Fitting a nanobody to a helical face of a plasmid stabilization protein

This site poses a problem of mixed chemistry. On the helices of the target, a plasmid stabilization protein from unclassified Acidobacteriota, nonpolar side chains lie beside acidic and hydroxyl groups. A binder must cover the former without stranding the latter away from water.

Target sequence: MNVSEPASLELTEAVRWYEERRPGWGSRLFDSVTDALTLIEAYSEIGSVRQGPFSARQFRVRGFPYVIVYRVRSDDIYVVAVAHTSRRPGYWSHRD

Starting nanobody: QVQLQESGGGLVQAGGSLRVSCAASGRTFSIAGMAWFRQAPGKEREFLAAMNFIGSTEYGDSVRGRFTISRDYAKNSVDLQLDGLRPEDTAVYYCAASLRLDITTSEEDYDYWGQGTQVTVSS

Here is the predicted structure of the unmutated complex.
Amino acid sequence: MNVSEPASLELTEAVRWYEERRPGWGSRLFDSVTDALTLIEAYSEIGSVRQGPFSARQFRVRGFPYVIVYRVRSDDIYVVAVAHTSRRPGYWSHRD
Amino acid sequence: QVQLQESGGGLVQAGGSLRVSCAASGRTFSIAGMAWFRQAPGKEREFLAAMNFIGSTEYGDSVRGRFTISRDYAKNSVDLQLDGLRPEDTAVYYCAASLRLDITTSEEDYDYWGQGTQVTVSS
């Protein structure tokens, strides 16, 4: 599973945002994201299929308003975004 | 699942420098917390350095100011620059990884380990 640079930056920003507002919440978000990624790696089809040309899947991060957007590729899983649920749906659709 | 392979060990004279590298393969390296430990014969593993996902670092007291951890996301590697080496630094150096943000000095909290690379410091 490869986490894309844009997805990594989104996670970094989210972790710092939560930690600044409430100590320990950045760590909780990070743990919930890594739990989600562990499940996706074990069960690549666990996320809901998004309609569109990329066959992207979405999986909700437990306890936080984020979804993991990912694609199952021939040799791995590619994490396209760590998307806040308030963002415009599909804003990441131009990401490779 | 992170797979780790150390390299860069070898023989070096006291006072010298060496750079050990940890090449990561697998799926979640870019978000993993990474650490270096070492183990000399007959001793327990000793924490040396760690860097979490957001770039925070921690160093063991015996190496603070001499060793520097760095991370190359483009090469999927984590390096430990070893400066001011002493014969007491002779050990097998291990890379470790965890999918946690919190930095820990306890080996039990790291889920993924490399095979180790030998560093030998001669007087």
């Amino acid at each position: 599973m490869n986490v894309s640079e844009p997805a990594s930056l989104e996670l970094t920003e989210a972790v710092r945002w939560y930690e600044e507002r409430r100590p320990g919440w950045g760590s909780r978000l990070f743990d919930s994201v890594t739990d989600a990624l562990t499940l996706i790696e074990a069960y690549s089809e666990i996320g809901s299929v998004r309609q569109g040309p990329f066959s992207a899947r979405q999986f909700r991060v437990r306890g936080f308003p984020y979804v993991i957007v990912y694609r199952v590729r021939s040799d791995d899983i590619y994490v396209v975004a760590v998307a806040h649920t308030s963002r415009r749906p599909g804003y990441w659709s131009h990401r490779d | 699942q992170v797979q780790l392979q150390e390299s860069g060990g070898g023989l070096v004279q006291a006072g010298g420098s060496l750079r050990v590298s940890c090449a990561a393969s697998g799926r979640t390296f870019s978000i993993a917390g990474m650490a270096w430990f070492r183990q000399a014969p007959g001793k327990e593993r000793e924490f040396l350095a760690a860097m979490n996902f957001i770039g925070s670092t921690e160093y063991g007291d015996s190496v603070r100011g001499r060793f520097t951890i760095s991370r190359d996301y483009a090469k999927n590697s984590v390096d430990l620059q070893l400066d001011g080496l002493r014969p007491e630094d002779t050990a097998v150096y291990y890379c470790a990884a965890s999918l946690r943000l919190d930095i820990t000095t306890s080996e039990e909290d790291y889920d993924y380990w490399g095979q180790g690379t030998q560093v030998t410091v001669s007087s």

All structures here are computed, as is every verdict on whether binding rises, falls or holds; nothing is measured. Numbering is sequential along each chain, with no antibody scheme applied. Mutations are always in the binder, and each mutant is built from and compared with the incumbent, the best design so far.

At the start, the binder's CDR1 lies by the target's N-terminus. In CDR2, F53 covers target S8, L11, T12 and F30, while CDR3 reaches target S27, F30 and T34.

I31->L/R100->K, in CDR1 and CDR3, is predicted to diminish binding. I31 rests against target V3 and F30, and R100 grazes target F30 and D31. Both mutations are conservative, yet the mutant cannot be placed reliably, and their effects cannot be separated.

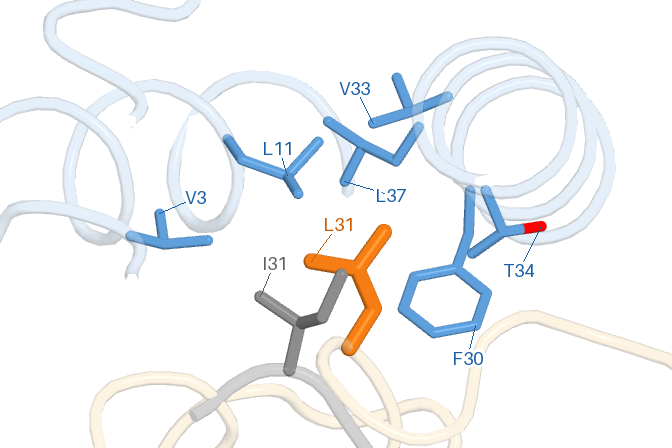
I31->L near target V3, L11, F30 and L37, with the old side chain gray, the new one orange and target residues blue. Each close-up shows one of several predicted models, with close polar atoms joined by dashes; the text counts only contacts that most of the models share.

L101->F in CDR3 is predicted to boost binding. Leucine contacts target S27 and F30. Phenylalanine keeps both, reaches target V15 and adds a backbone hydrogen bond to target D31, although binder F53 loses touch with target S8. The broader ring probably covers more of the nonpolar patch. This mutant becomes the incumbent.

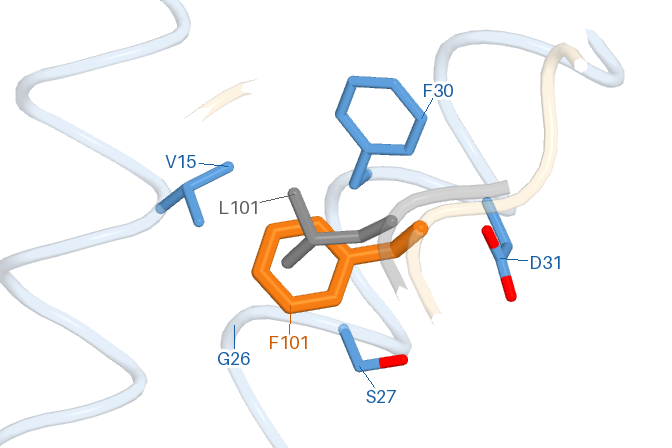
L101->F with target V15, S27, F30 and D31.

With F101->W, predicted binding diminishes. The phenyl ring sits among target V15, S27 and F30, whereas the tryptophan mutant has no dependable placement. The indole may be too bulky for the space, and F101 stays.

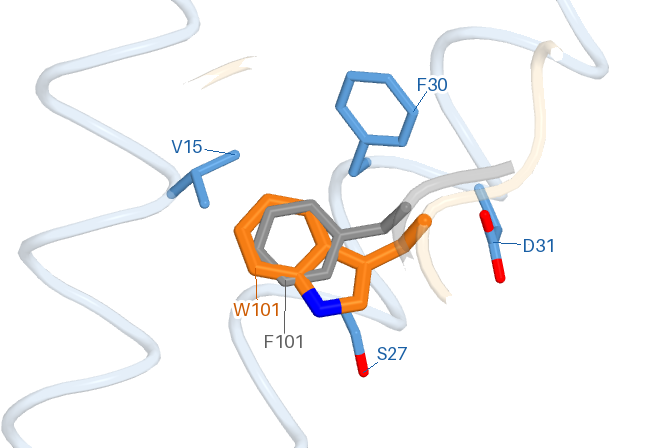
F101->W with target V15, S27, F30 and D31.

R100->D is predicted to diminish binding. In the incumbent, R100 lies against target D31 and forms salt bridges with it and target D35. The mutant's position is uncertain, but aspartate would remove those bridges and bring negative charge toward the carboxylates, a likely cause of the loss.

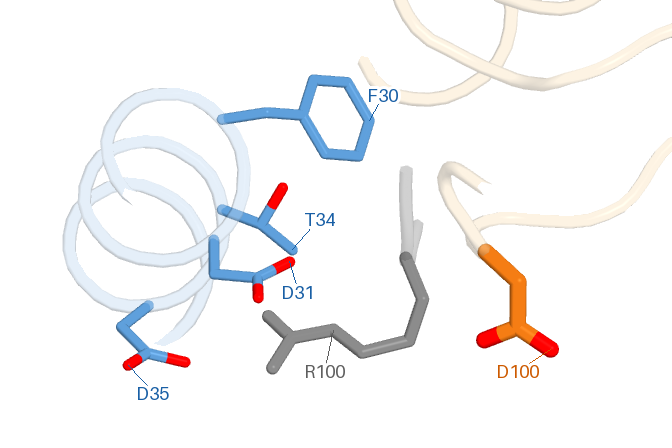
R100->D with target D31, T34 and D35.

R27->K/I31->L/I54->L/D102->S, spanning all three CDRs, boosts predicted binding. The clearest gain is at 54, where isoleucine only skims target V15 and R16 but leucine settles against them and target T12. K27, like the arginine, brushes the target's N-terminus. L31 trades firm contact with target V3 and F30 for light contact over a wider area. S102 gives up the hydrogen bond to target S27, and binder T28 loses its backbone hydrogen bond with target M1. Better nonpolar coverage by L54 may outweigh these losses, but no mutation is isolated. All four enter the incumbent.

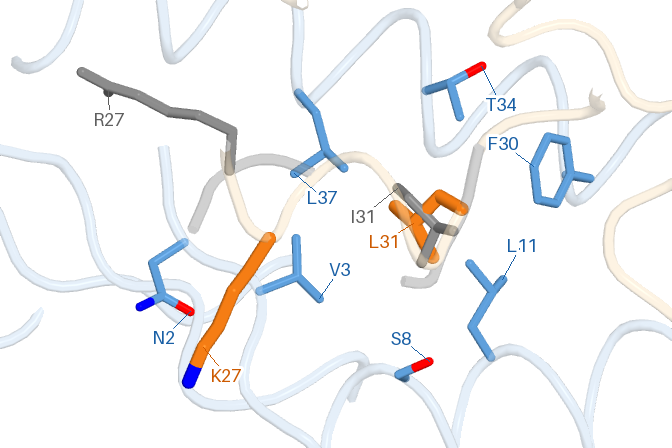
I31->L and R27->K with target N2, V3, L11, F30 and L37.

K27->R/S30->T/F53->D/L54->Y, in CDR1 and CDR2, is predicted to diminish binding sharply. In the incumbent, K27 and S30 make little or no contact, while F53 covers target L11, T12 and F30 with L54 alongside. No reliable arrangement emerges for the mutant. A carboxylate on that nonpolar patch is a plausible culprit, though the other mutations may contribute.

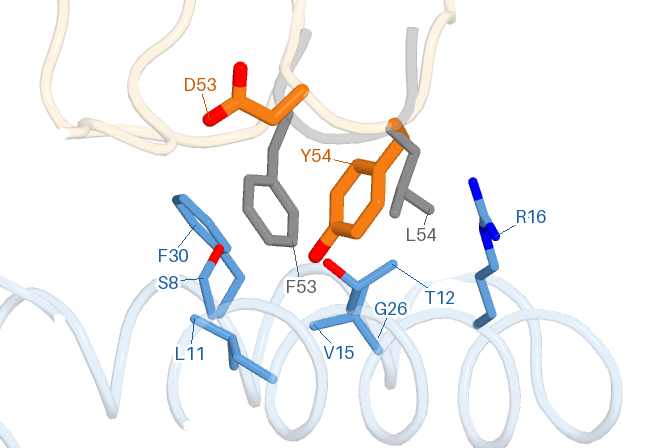
L54->Y and F53->D, laid onto the earlier design's pose, with target L11, T12, V15, R16 and F30.

For S30->F/T104->Y, the prediction is diminished binding. Neither original residue holds a steady contact. The new CDR1 phenylalanine just brushes target S8, and Y104 in CDR3 stays clear of the target. The rings add little to the interface, but the contacts do not explain the decline.

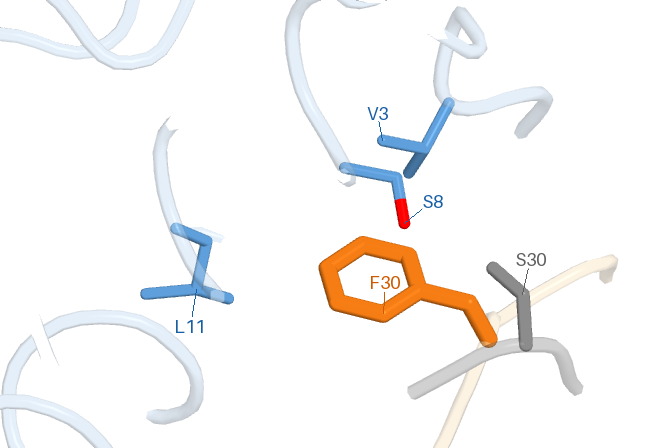
S30->F with target V3, S8 and L11.

A32->Y in CDR1 leaves predicted binding essentially unchanged. Neither alanine nor tyrosine engages the target steadily, so there seems to be room for the ring but no partner for it. The incumbent keeps A32.

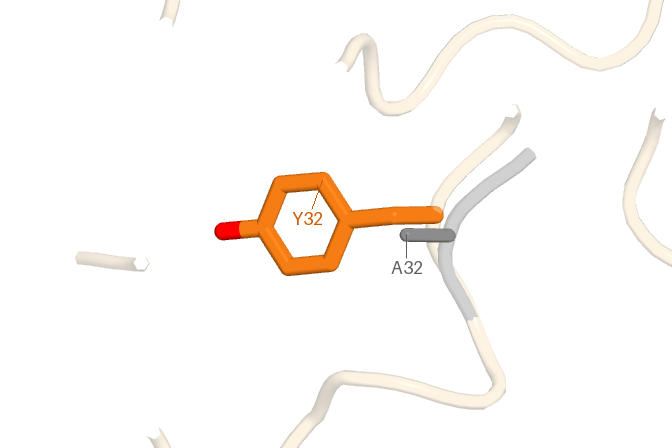
A32->Y, with no target residue close enough to be drawn.

S30->F alone is predicted to diminish binding greatly. The ring makes glancing contact with target V3 and S8, where serine has nothing steady, and binder F29 now meets target M1. However, R100 loses its salt bridge to target D31 and a hydrogen bond to target T34. The added bulk may unsettle the fit, at the cost of polar contacts in CDR3.

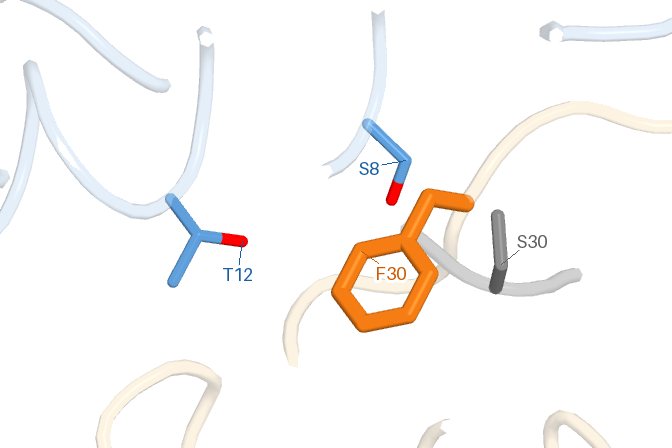
S30->F with target S8 and T12.

S30->A/L31->R brings a steep drop in predicted binding. S30 has no steady partner, but L31 lightly touches a mostly nonpolar group of target residues: V3, S8, L11, F30 and L37. Arginine's charge would probably be poorly accommodated there. That remains a guess, since the mutations come together and the mutant has no trustworthy placement.

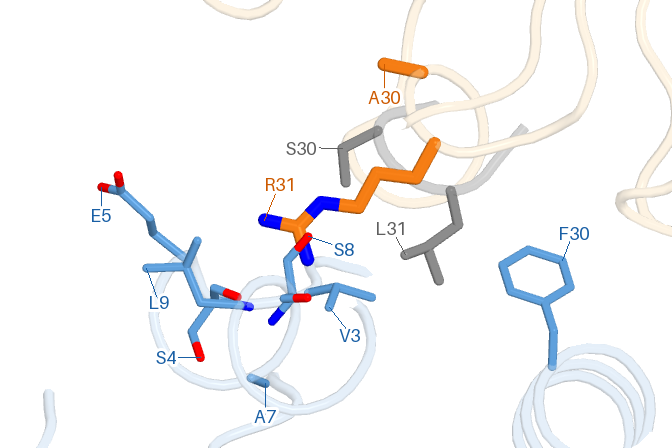
L31->R and S30->A, laid onto the earlier design's pose, with target V3, E5, S8 and F30.

T28->M/F101->T is predicted to diminish binding severely. T28 in CDR1 merely grazes target M1, whereas F101 spans target V15, S27 and F30. The mutant finds no convincing position. A small, polar threonine would leave much of that patch uncovered, making it the likelier suspect of the two.

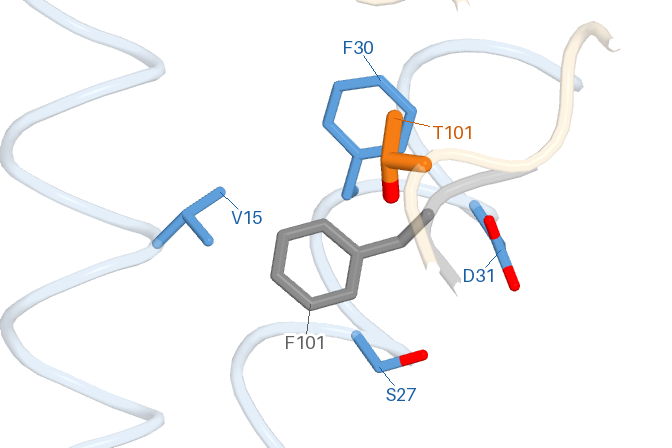
F101->T, laid onto the earlier design's pose, with target V15, S27, F30 and D31.

Under F53->L, predicted binding diminishes. Leucine retains target F30 but lets go of target L11 and T12, and the nanobody shifts. Binder F29 picks up target M1 and L37, and binder A32 meets target F30, but R100 loses its hold on target D31 and T34. The smaller side chain seems unable to span the patch.

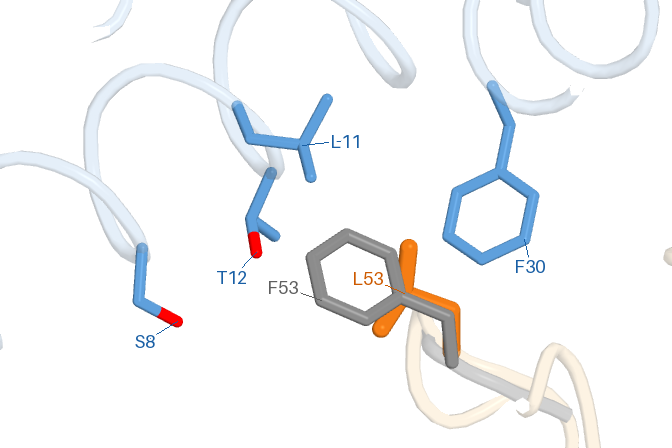
F53->L with target S8, L11, T12 and F30.

F53->I is predicted to diminish binding too. Again only the contact with target F30 survives, and the nanobody moves. R100 parts from target D31, and binder L99 loses its backbone hydrogen bond to target T34. Hydrophobicity alone appears insufficient at 53, where the ring's reach may also keep CDR3 aligned.

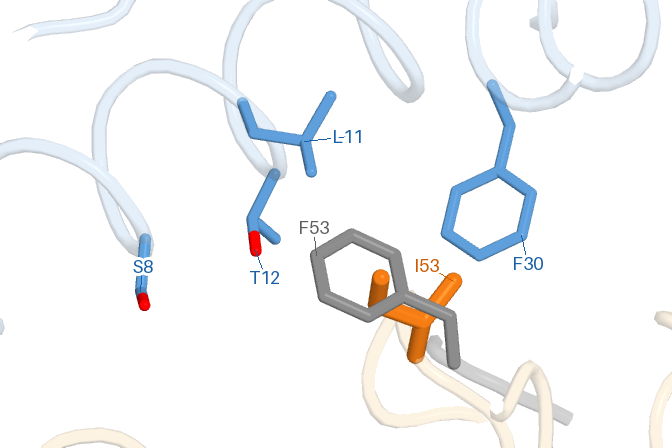
F53->I with target S8, L11, T12 and F30.

K27->R/T28->M/F101->P/S102->P is predicted to diminish binding heavily. K27, T28 and S102 touch the target only lightly, so F101 has the most to lose. Proline removes its ring and backbone NH, and consecutive prolines could reshape CDR3. With the mutant's placement unresolved, blame cannot be divided.

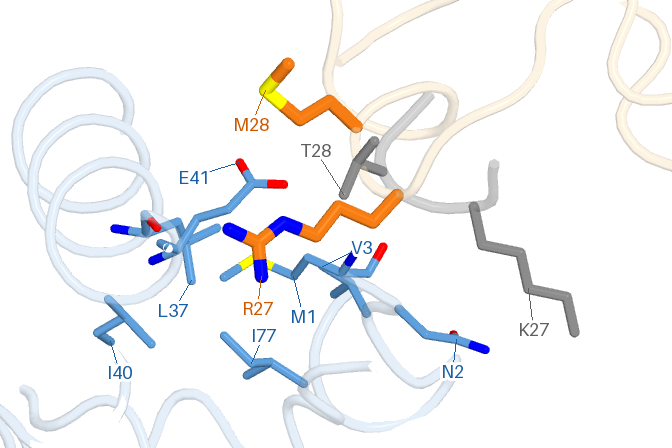
K27->R and T28->M, laid onto the earlier design's pose, with target M1, N2, V3 and E41.

S30->F/A32->Y is predicted to boost binding greatly. Where serine has no steady contact, the binder's F30 now sits firmly against target V3 and S8, and binder F53 extends to target V15. Y32 still has no steady partner on the target. Separately, S30->F is strongly unfavorable and A32->Y neutral, so the gain belongs to the pair. The tyrosine may support a CDR1 shape that seats the phenylalanine, though the contacts do not show how. Both join the incumbent.

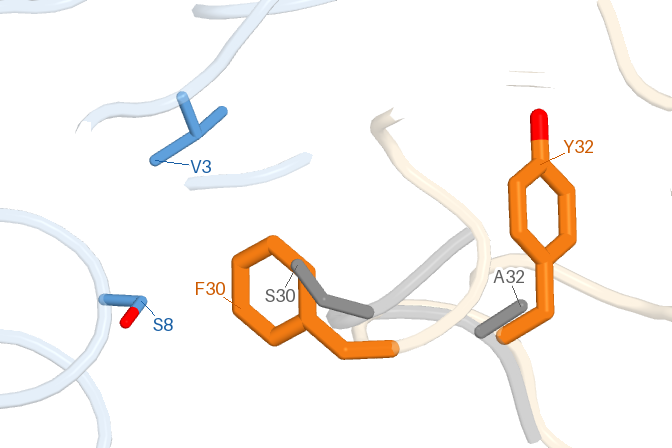
S30->F and A32->Y with target V3 and S8.

With K27->N/F30->Y/F53->Y/R100->I, predicted binding diminishes markedly. N27 loosens contact with target N2, Y30 loses target V3, and Y53 loses target L11. I100 only skims target F30, forfeiting the salt bridges to target D31 and D35 and the hydrogen bond to target T34. The backbone hydrogen bonds of binder L99 and F101 also vanish. Lost charge pairing and hydroxyls near nonpolar surface could both contribute.

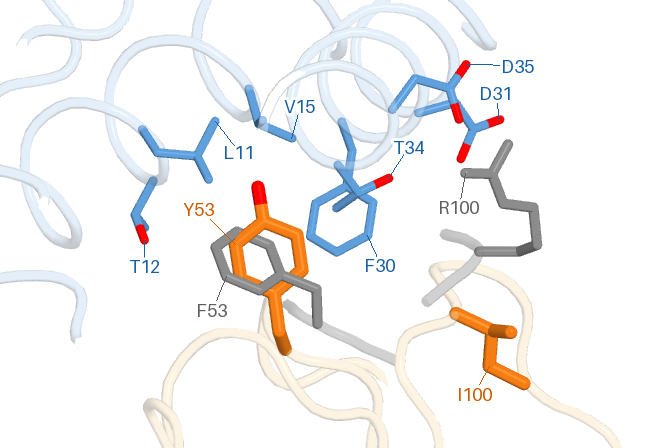
F53->Y and R100->I with target L11, F30, D31, T34 and D35.

S56->D/S98->T, in CDR2 and CDR3, roughly preserves predicted binding. Neither position contacts the target steadily before or after, which probably explains the indifference. The incumbent stands.

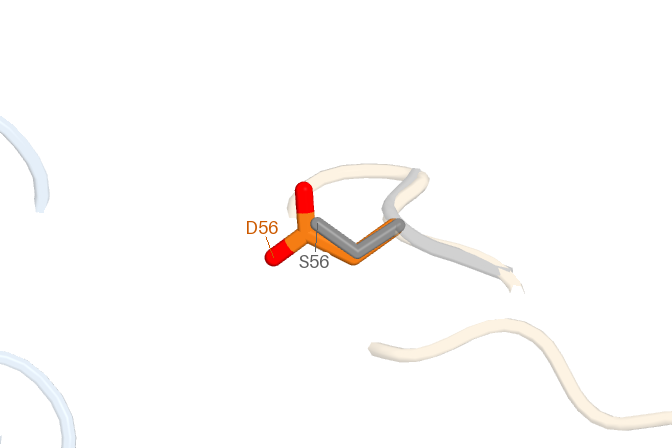
S56->D, with no target residue close enough to be drawn.

The best design overall carries R27->K/S30->F/I31->L/A32->Y/I54->L/L101->F/D102->S. Its modelled interface is confident, and it is predicted to bind far better than the start.

Final nanobody: QVQLQESGGGLVQAGGSLRVSCAASGKTFFLYGMAWFRQAPGKEREFLAAMNFLGSTEYGDSVRGRFTISRDYAKNSVDLQLDGLRPEDTAVYYCAASLRFSITTSEEDYDYWGQGTQVTVSS

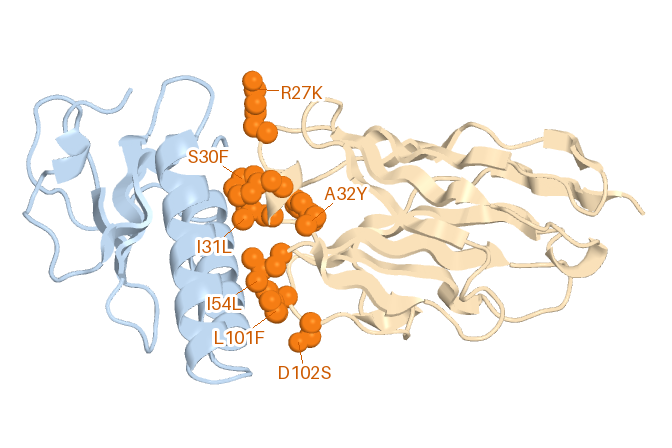
The whole final complex, target pale blue and binder pale orange, with side chains that differ from the start as orange spheres.

The predictions favor phenylalanine at binder positions 53 and 101, together covering target L11, T12, V15, S27 and F30. They favor arginine at 100, paired with target D31 and D35, flanked by backbone hydrogen bonds from L99 and F101 to target T34 and D31. Phenylalanine at 30 is favored against target V3 and S8 when Y32 accompanies it. Leucines at 31 and 54 suit target F30 and target V15 and R16, respectively, though neither is shown to help alone.

The predictions disfavor leucine or isoleucine at 53, tryptophan at 101, aspartate at 100, and phenylalanine at 30 without Y32. On weaker evidence from combined mutations, they also argue against charge at 31 or 53, threonine or proline at 101, and any other replacement tried for R100.